# Pairing a minibinder with a strand edge on a DUF4258 protein

An exposed β-strand asks a binder to satisfy backbone hydrogen bonds while fitting its side chains against whatever lies alongside. On this target, a DUF4258 domain-containing protein from Thermoprotei, the strand lay beside helices that mixed hydrophobic and charged residues. The starting 88-residue minibinder paired its first strand with the target's and reached those helices with its own.

Target sequence: MNNFSGEKSFWKIRVSKHAVHRMKERRISLEDIYDTINDPYMYFYDSWNDLYLAVNIRGYAVVYAFHGNIVEIVTVLGKREFEALLSKYGKSRYKHL

Starting binder: NPPEYIVEIEITIIDAYEFVEDNASEEPEIQLQEYDPETGEYSEPRSYTIEELRQLAEEAEAAGPAARRQRYLLTITGINERAARRRQ

In silico complex, binder last:
């Protein structure tokens, strides 16, 4: 059981170089990432890559992985990109949580 | 007690300065560790101000491609507790 809602005083967030560029491209701040992960509008699991997708109410998705108490931000997907992935791969890959 | 985050990013010095400028509040806690590709290890962390990062980025820009490509581990603490002053 993931206790993401447990003690949150000191999370370690690792941000990939790719994610840094995607964040800049889409004008998404670290605060936006944090808010999205902690209170997603929709939440999916990518069963092919063992990744989580937290969807913001504005429609973009934060793609991340857990490594114990480390959250690795892999990338950020725009609304169109995420919707296209869902349309193409559907429920066989993306499990609604 | 607001949540606190320790953010780690493998990054170049120029991109590190830009990231801090875009995401940090007025007084972030910033550390850099220099990557040694021969050993695969990062150096001991050193603390920096935003202004010191700016100077390092300017120096790397002037020094050429090798300096601009040097990899660091950037560690930032306390970004989230400055939500009221966050960019955008």
């Amino acid at each position: 059981m993931n206790n993401f809602s447990g003690e949150k005083s000191f999370w370690k967030i690792r941000v990939s170089k790719h994610a840094v560029h995607r964040m800049k491209e889409r004008r998404i701040s670290l605060e936006d990432i944090y808010d999205t992960i902690n209170d997603p509008y929709m939440y999916f699991y990518d069963s092919w890559n063992d990744l989580y997708l937290a969807v913001n109410i504005r429609g973009y998705a934060v793609v991340y992985a857990f490594h114990g108490n480390i959250v690795e931000i892999v990338t950020v997907l725009g609304k169109r990109e995420f919707e296209a992935l869902l349309s193409k791969y559907g429920k066989s890959r993306y499990k609604h949580l | 007690n607001p949540p606190e985050y320790i953010v780690e990013i493998e990054i170049t010095i120029i991109d590190a300065y830009e990231f801090v400028e875009d995401n940090a509040s007025e007084e972030p806690e910033i550390q850099l560790q220099e990557y040694d590709p021969e050993t695969g290890e990062y150096s001991e962390p050193r603390s920096y101000t935003i202004e010191e990062l700016r100077q390092l980025a300017e120096e790397a820009e002037a020094a050429g491609p090798a300096a601009r490509r040097q990899r660091y581990l950037l560690t930032i603490t306390g970004i989230n507790e400055r939500a009221a002053r966050r960019r955008q």

All structures and binding outcomes here came from computation, and none from experiment. Each variant was built on the best design so far, the incumbent, and compared with it. Edited positions always belong to the binder.

## Y to R at position 5

On the binder's first strand, Y5 lay against target W11, I13 and Y34 and hydrogen-bonded to N38. Carrying R there, the binder probably bound about as well as the incumbent, which stayed. Arginine kept only the Y34 contact, suggesting that the tyrosine's wider reach brought little net benefit.

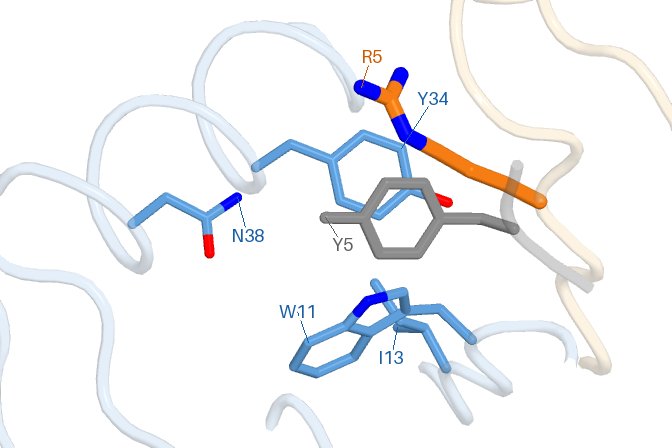
Y to R at position 5 near target W11, I13, Y34 and N38, with the old side chain gray, the new one orange and target residues blue. In every panel, a dashed line is a polar contact in that particular model; the discussion ignores those that don't recur across predictions.

## P to D at position 3

The loop residue P3 rested on target K8 and Y34. In sum, aspartate was a neutral change in the prediction and was not kept. It found no lasting partner, and the pose shifted, separating binder E4 from target W11 and binder I79 from target L30. The proline's contacts appeared dispensable.

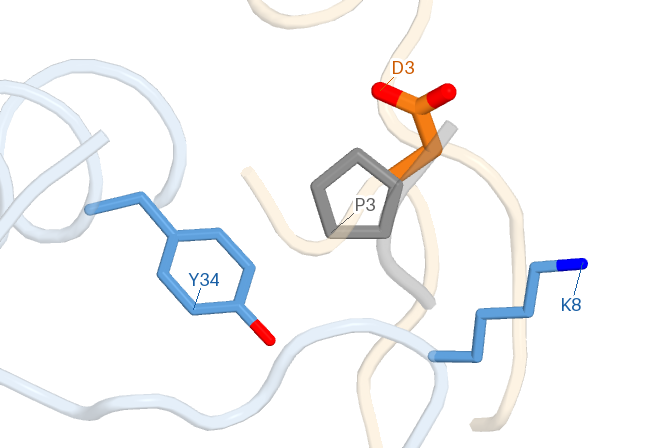
P to D at position 3, with target K8 and Y34.

## I to L at position 6, E to I at 18, A to K at 83

Binder I6 touched target F10 and K12 and paired its backbone with W11 and I13. On the binder's helices, E18 formed a salt bridge with target K24, and A83 grazed target E31. These edits weakened predicted affinity and were dropped. No reliable pose emerged. Leucine favors strands less than isoleucine does, but any of the edits could have been responsible.

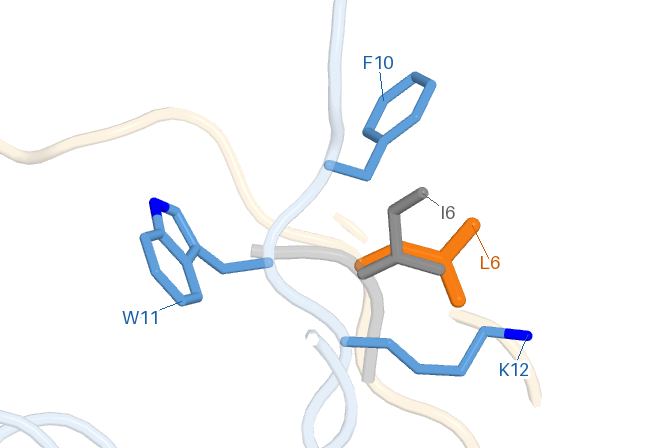
I to L at position 6, with target F10, W11 and K12.

## E to D at position 8, I to L at 9, I to V at 79

Binder E8 formed salt bridges with target K12 and R14 and backbone bonds with I13 and V15. Binder I9 met target V15 and V20, while I79 met target L30. With these edits, the binder was probably far weaker than the incumbent, and its placement became uncertain. Each swap was chemically conservative, so exact length and branching may have mattered somewhere among them.

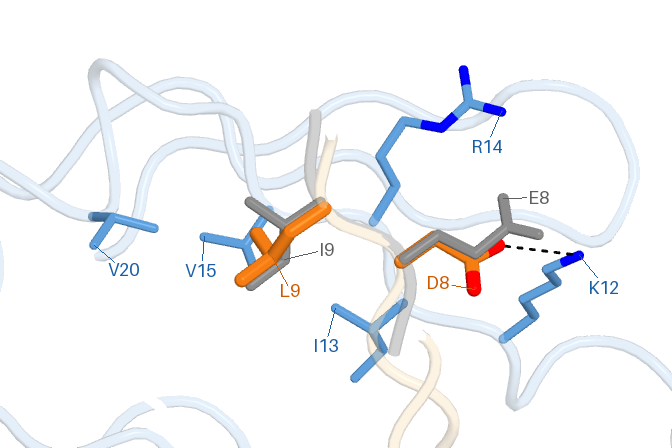
E to D at position 8 and I to L at 9, with target K12, I13, R14, V15 and V20.

## E to D at position 4, I to L at 6, F to H at 19

Binder E4 paired with the backbone of target S9 and W11 and touched F10, and I6 continued that pairing. The helical F19 covered target V20 and L30. The combination amounted to a large predicted setback, with no dependable pose. Poorer strand formers, or polar histidine on a hydrophobic patch, could each have contributed.

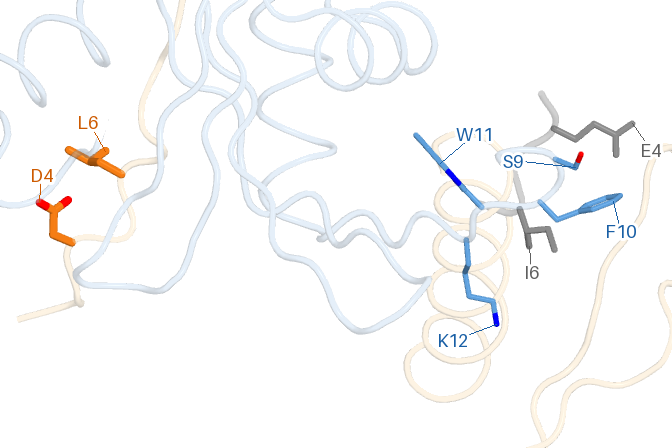
E to D at position 4 and I to L at 6, laid onto the earlier design's pose, with target S9, F10, W11 and K12.

## I to F at position 9, R to Q at 87

Binder I9 sat against target V15 and V20, whereas the helical R87 had no steady partner. The pair lowered expected affinity and was discarded. The complex could not be modelled with confidence. Crowding by the new ring seemed the likelier cause, though it was not tested alone.

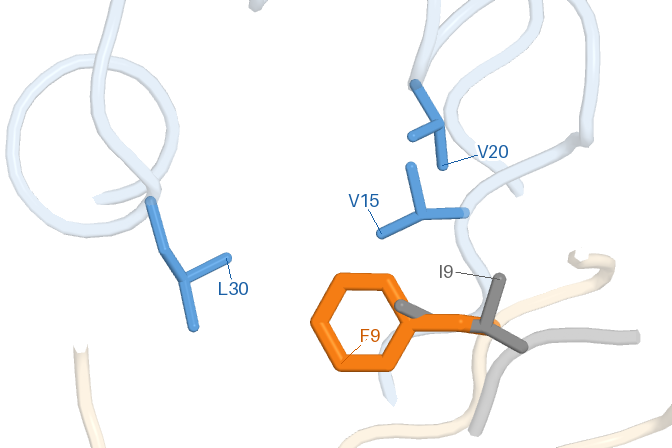
I to F at position 9, with target V15, V20 and L30.

## P to V at position 3

This edit replaced the proline lying against target K8 and Y34. Carrying valine, the binder was probably no different in strength, and the incumbent remained. V3 made no stable contact, and binder Y5 let go of target W11 and N38. As with aspartate, the result suggested that position 3 contributed little.

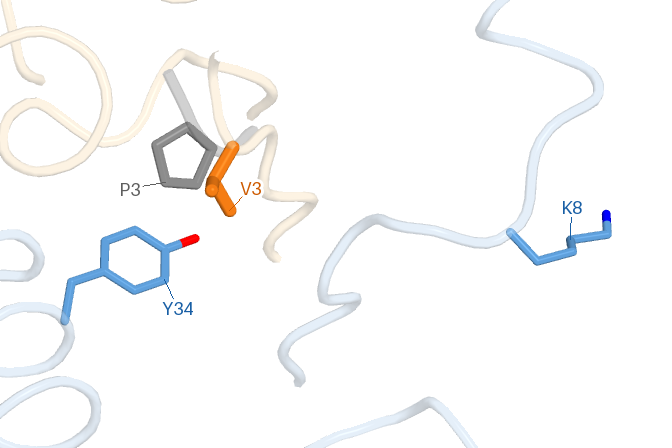
P to V at position 3, with target K8 and Y34.

## I to Y at position 6, E to K at 18

Binder I6 lay in the paired strand beside target F10 and K12, and E18 bridged to target K24. The prediction was a setback, and neither edit was retained. Without a trustworthy pose, tyrosine's bulk could not be distinguished from possible repulsion between the new lysine and target K24.

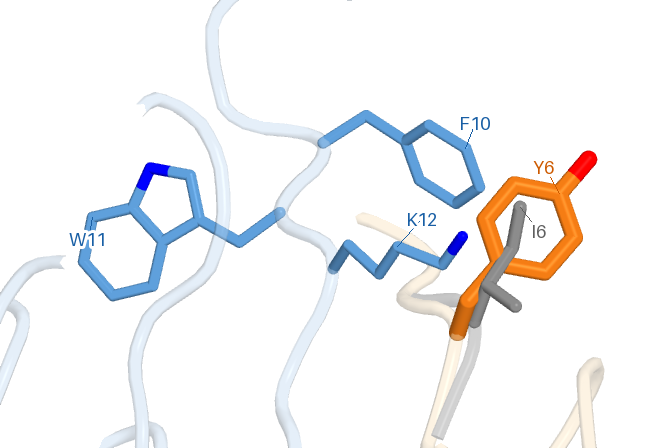
I to Y at position 6, with target F10, W11 and K12.

## E to L at position 4, I to Y at 9

Binder E4 held the backbone of target S9 and W11, and I9 contacted target V15 and V20. The edits sharply reduced predicted affinity and left the binding mode unresolved. A ring at position 9 had again accompanied a loss, perhaps for lack of room, although leucine may have shared the blame.

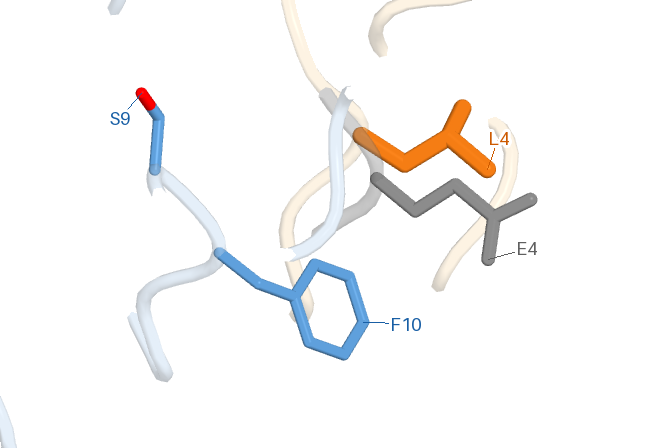
E to L at position 4, with target S9 and F10.

## Y to V at position 5

Binder Y5 still spanned target W11, I13, Y34 and N38. Carrying valine, the binder was probably far stronger, and this variant became the incumbent.

V5 touched only target I13 and Y34, and binder E4 and I6 lost contact with target F10 and K12, respectively. However, binder I76 now reached target L30, A83 settled on target Y34, and R86 formed a salt bridge with target D32. A small, strand-favoring side chain plausibly let the binder's last helix seat more closely, which long arginine would not have allowed.

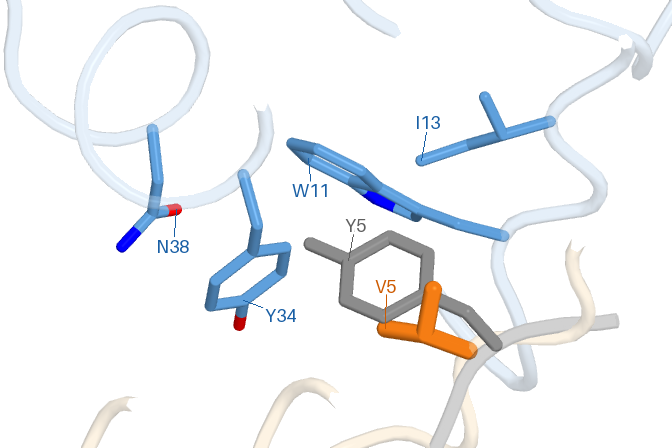
Y to V at position 5, with target W11, I13, Y34 and N38.

## E to P at position 4, I to F at 9, A to R at 83

In the new incumbent, E4 bonded to the backbone of target W11, I9 touched target V15, and A83 nestled against target E31 and Y34. The result was a major predicted setback, without a credible pose. Proline lacks the amide hydrogen used in strand pairing, and both other edits added bulk at contact sites, so several causes were possible.

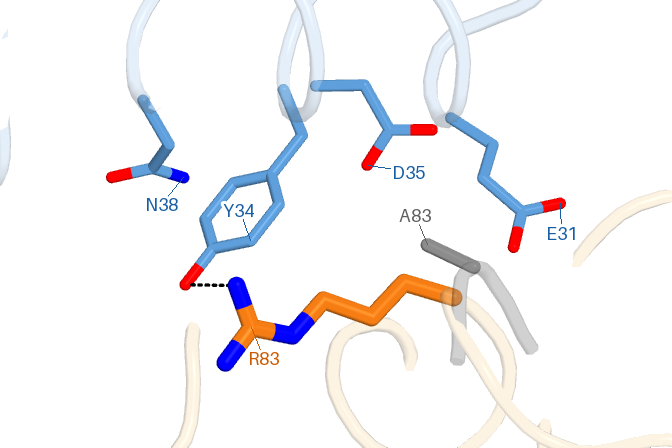
A to R at position 83, with target E31, Y34, D35 and N38.

## E to N at position 4, I to V at 6

Binder E4 was backbone-paired with target W11, and I6 with target W11 and I13. These edits improved predicted affinity, and both were carried forward. V6 preserved the pairing, N4 only brushed target W11, and binder I9 regained target V20. Valine may have preserved the strand's shape with less bulk, but its effect was not separated from asparagine's.

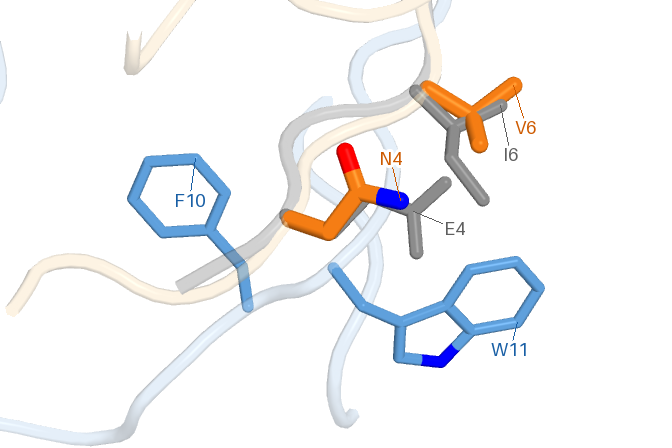
E to N at position 4 and I to V at 6, with target F10 and W11.

## S to L at position 25, T to E at 39, N to A at 80

Among the binder's loop residues, S25 skimmed target E31 and T39 had no steady contact. The helical N80 leaned on target Y34. With all three edits, the binder was probably stronger, and it took over as incumbent.

Neither new loop residue engaged the target, while A80 stayed on Y34. Binder N4 and V6 gained contact with target F10, and N4 paired with target W11, although binder E18 lost its bridge to target K24. Alanine's small size and helix preference may have helped, but no edit could be credited alone.

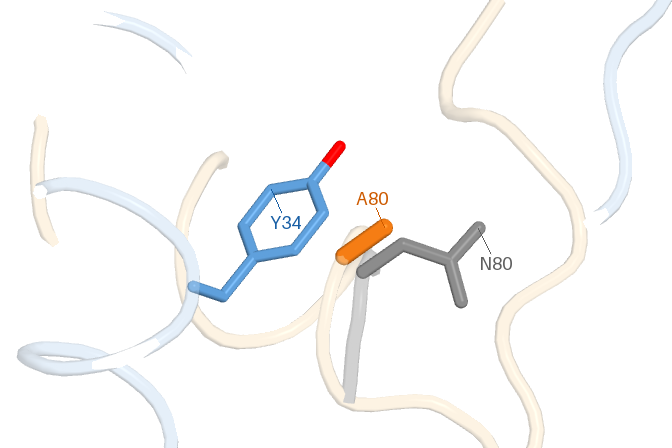
N to A at position 80, with target Y34.

## I to Q at position 79, A to V at 80

Binder I79 now covered target L30 and Y34, with A80 also against Y34. The pair was a large predicted setback and was dropped. Q79 made no lasting contact, while V80 touched target E31 and Y34. Binder I76 left target L30 and R82 left target E31, despite E18 recovering its salt bridge. Lost hydrophobic cover, added bulk or both may have unseated the helix.

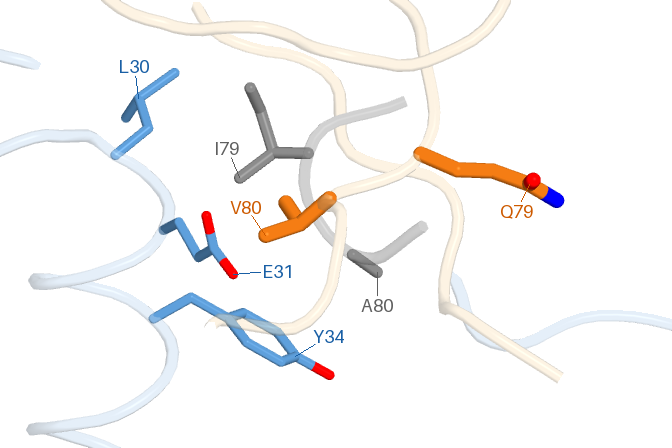
I to Q at position 79 and A to V at 80, with target L30, E31 and Y34.

## V to R at position 5, V to W at 6

Binder V5 contacted target W11, I13 and Y34, while V6 touched target F10 and paired with W11 and I13. The edits greatly weakened expected affinity, so the incumbent stood. R5 only grazed target W11, and W6 lay on target K12, keeping its backbone pairing with I13 alone. Binder I76 and A80 lost target L30 and Y34, respectively. Arginine had been neutral in place of tyrosine, but here it probably forfeited valine's advantage, with tryptophan possibly adding strain.

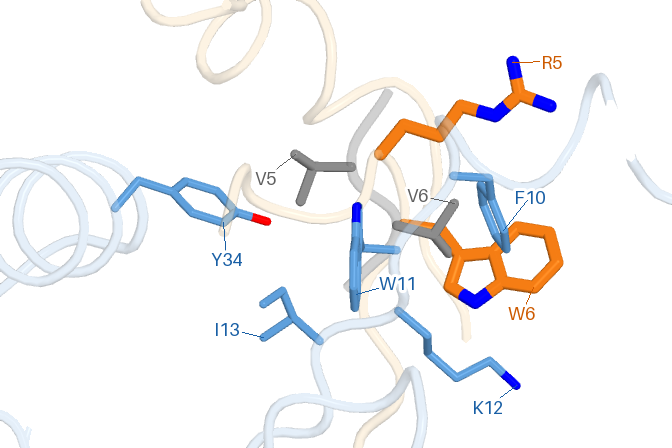
V to R at position 5 and V to W at 6, with target F10, W11, K12, I13 and Y34.

## E to P at position 8, A to I at 83

Binder E8 bridged to target K12 and paired with I13 and V15, while A83 sat against target E31 and Y34. Carrying these edits, the binder was probably far weaker, and no convincing pose was found. Proline would remove a backbone donor and the charge, and isoleucine might crowd the helix contact.

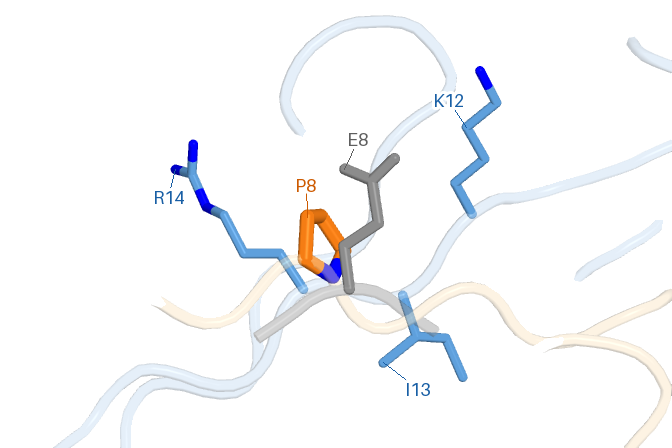
E to P at position 8, with target K12, I13 and R14.

## The resulting design

The best design carried E to N at position 4, Y to V at 5, I to V at 6, S to L at 25, T to E at 39 and N to A at 80. Its interface was modelled confidently, and its predicted binding was far better than the start's.

Final binder: NPPNVVVEIEITIIDAYEFVEDNALEEPEIQLQEYDPEEGEYSEPRSYTIEELRQLAEEAEAAGPAARRQRYLLTITGIAERAARRRQ

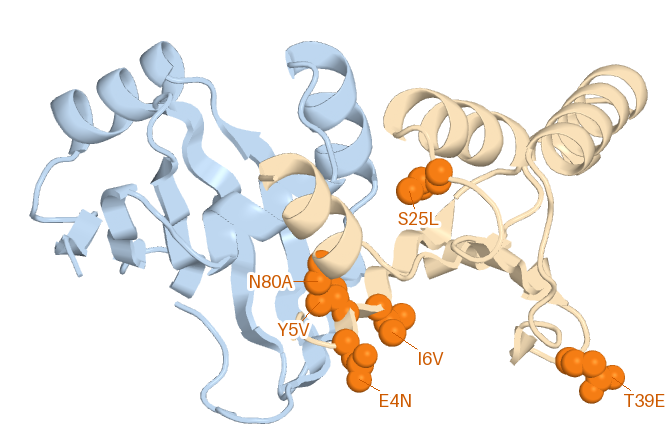
The whole final complex, with the target pale blue, the binder pale orange and side chains that differ from the start as orange spheres.

## What this target wants

The predictions favored a strand paired through binder positions 4, 6 and 8 with target S9, W11, I13 and V15. The clearest preference was for compact valine at position 5, facing target I13 and Y34. The best model also had asparagine at 4, valine at 6, glutamate at 8 opposite target K12, and isoleucine at 9 against target V15 and V20.

Beyond the strand, the models favored hydrophobic F19, I76 and I79 over target L30, and small alanines at 80 and 83 against target Y34. Binder R82, R86 and R87 complemented the target's acidic E31, D32 and D35, and binder D22 met target K24, although these salt bridges were never tested alone. Position 3 was tolerant.

The predictions argued against proline in the paired strand, leucine or aromatics at 6 and 9, polar replacements at 19 and 79, and larger side chains at 80 and 83. Those warnings all came from combined edits, so each remained provisional.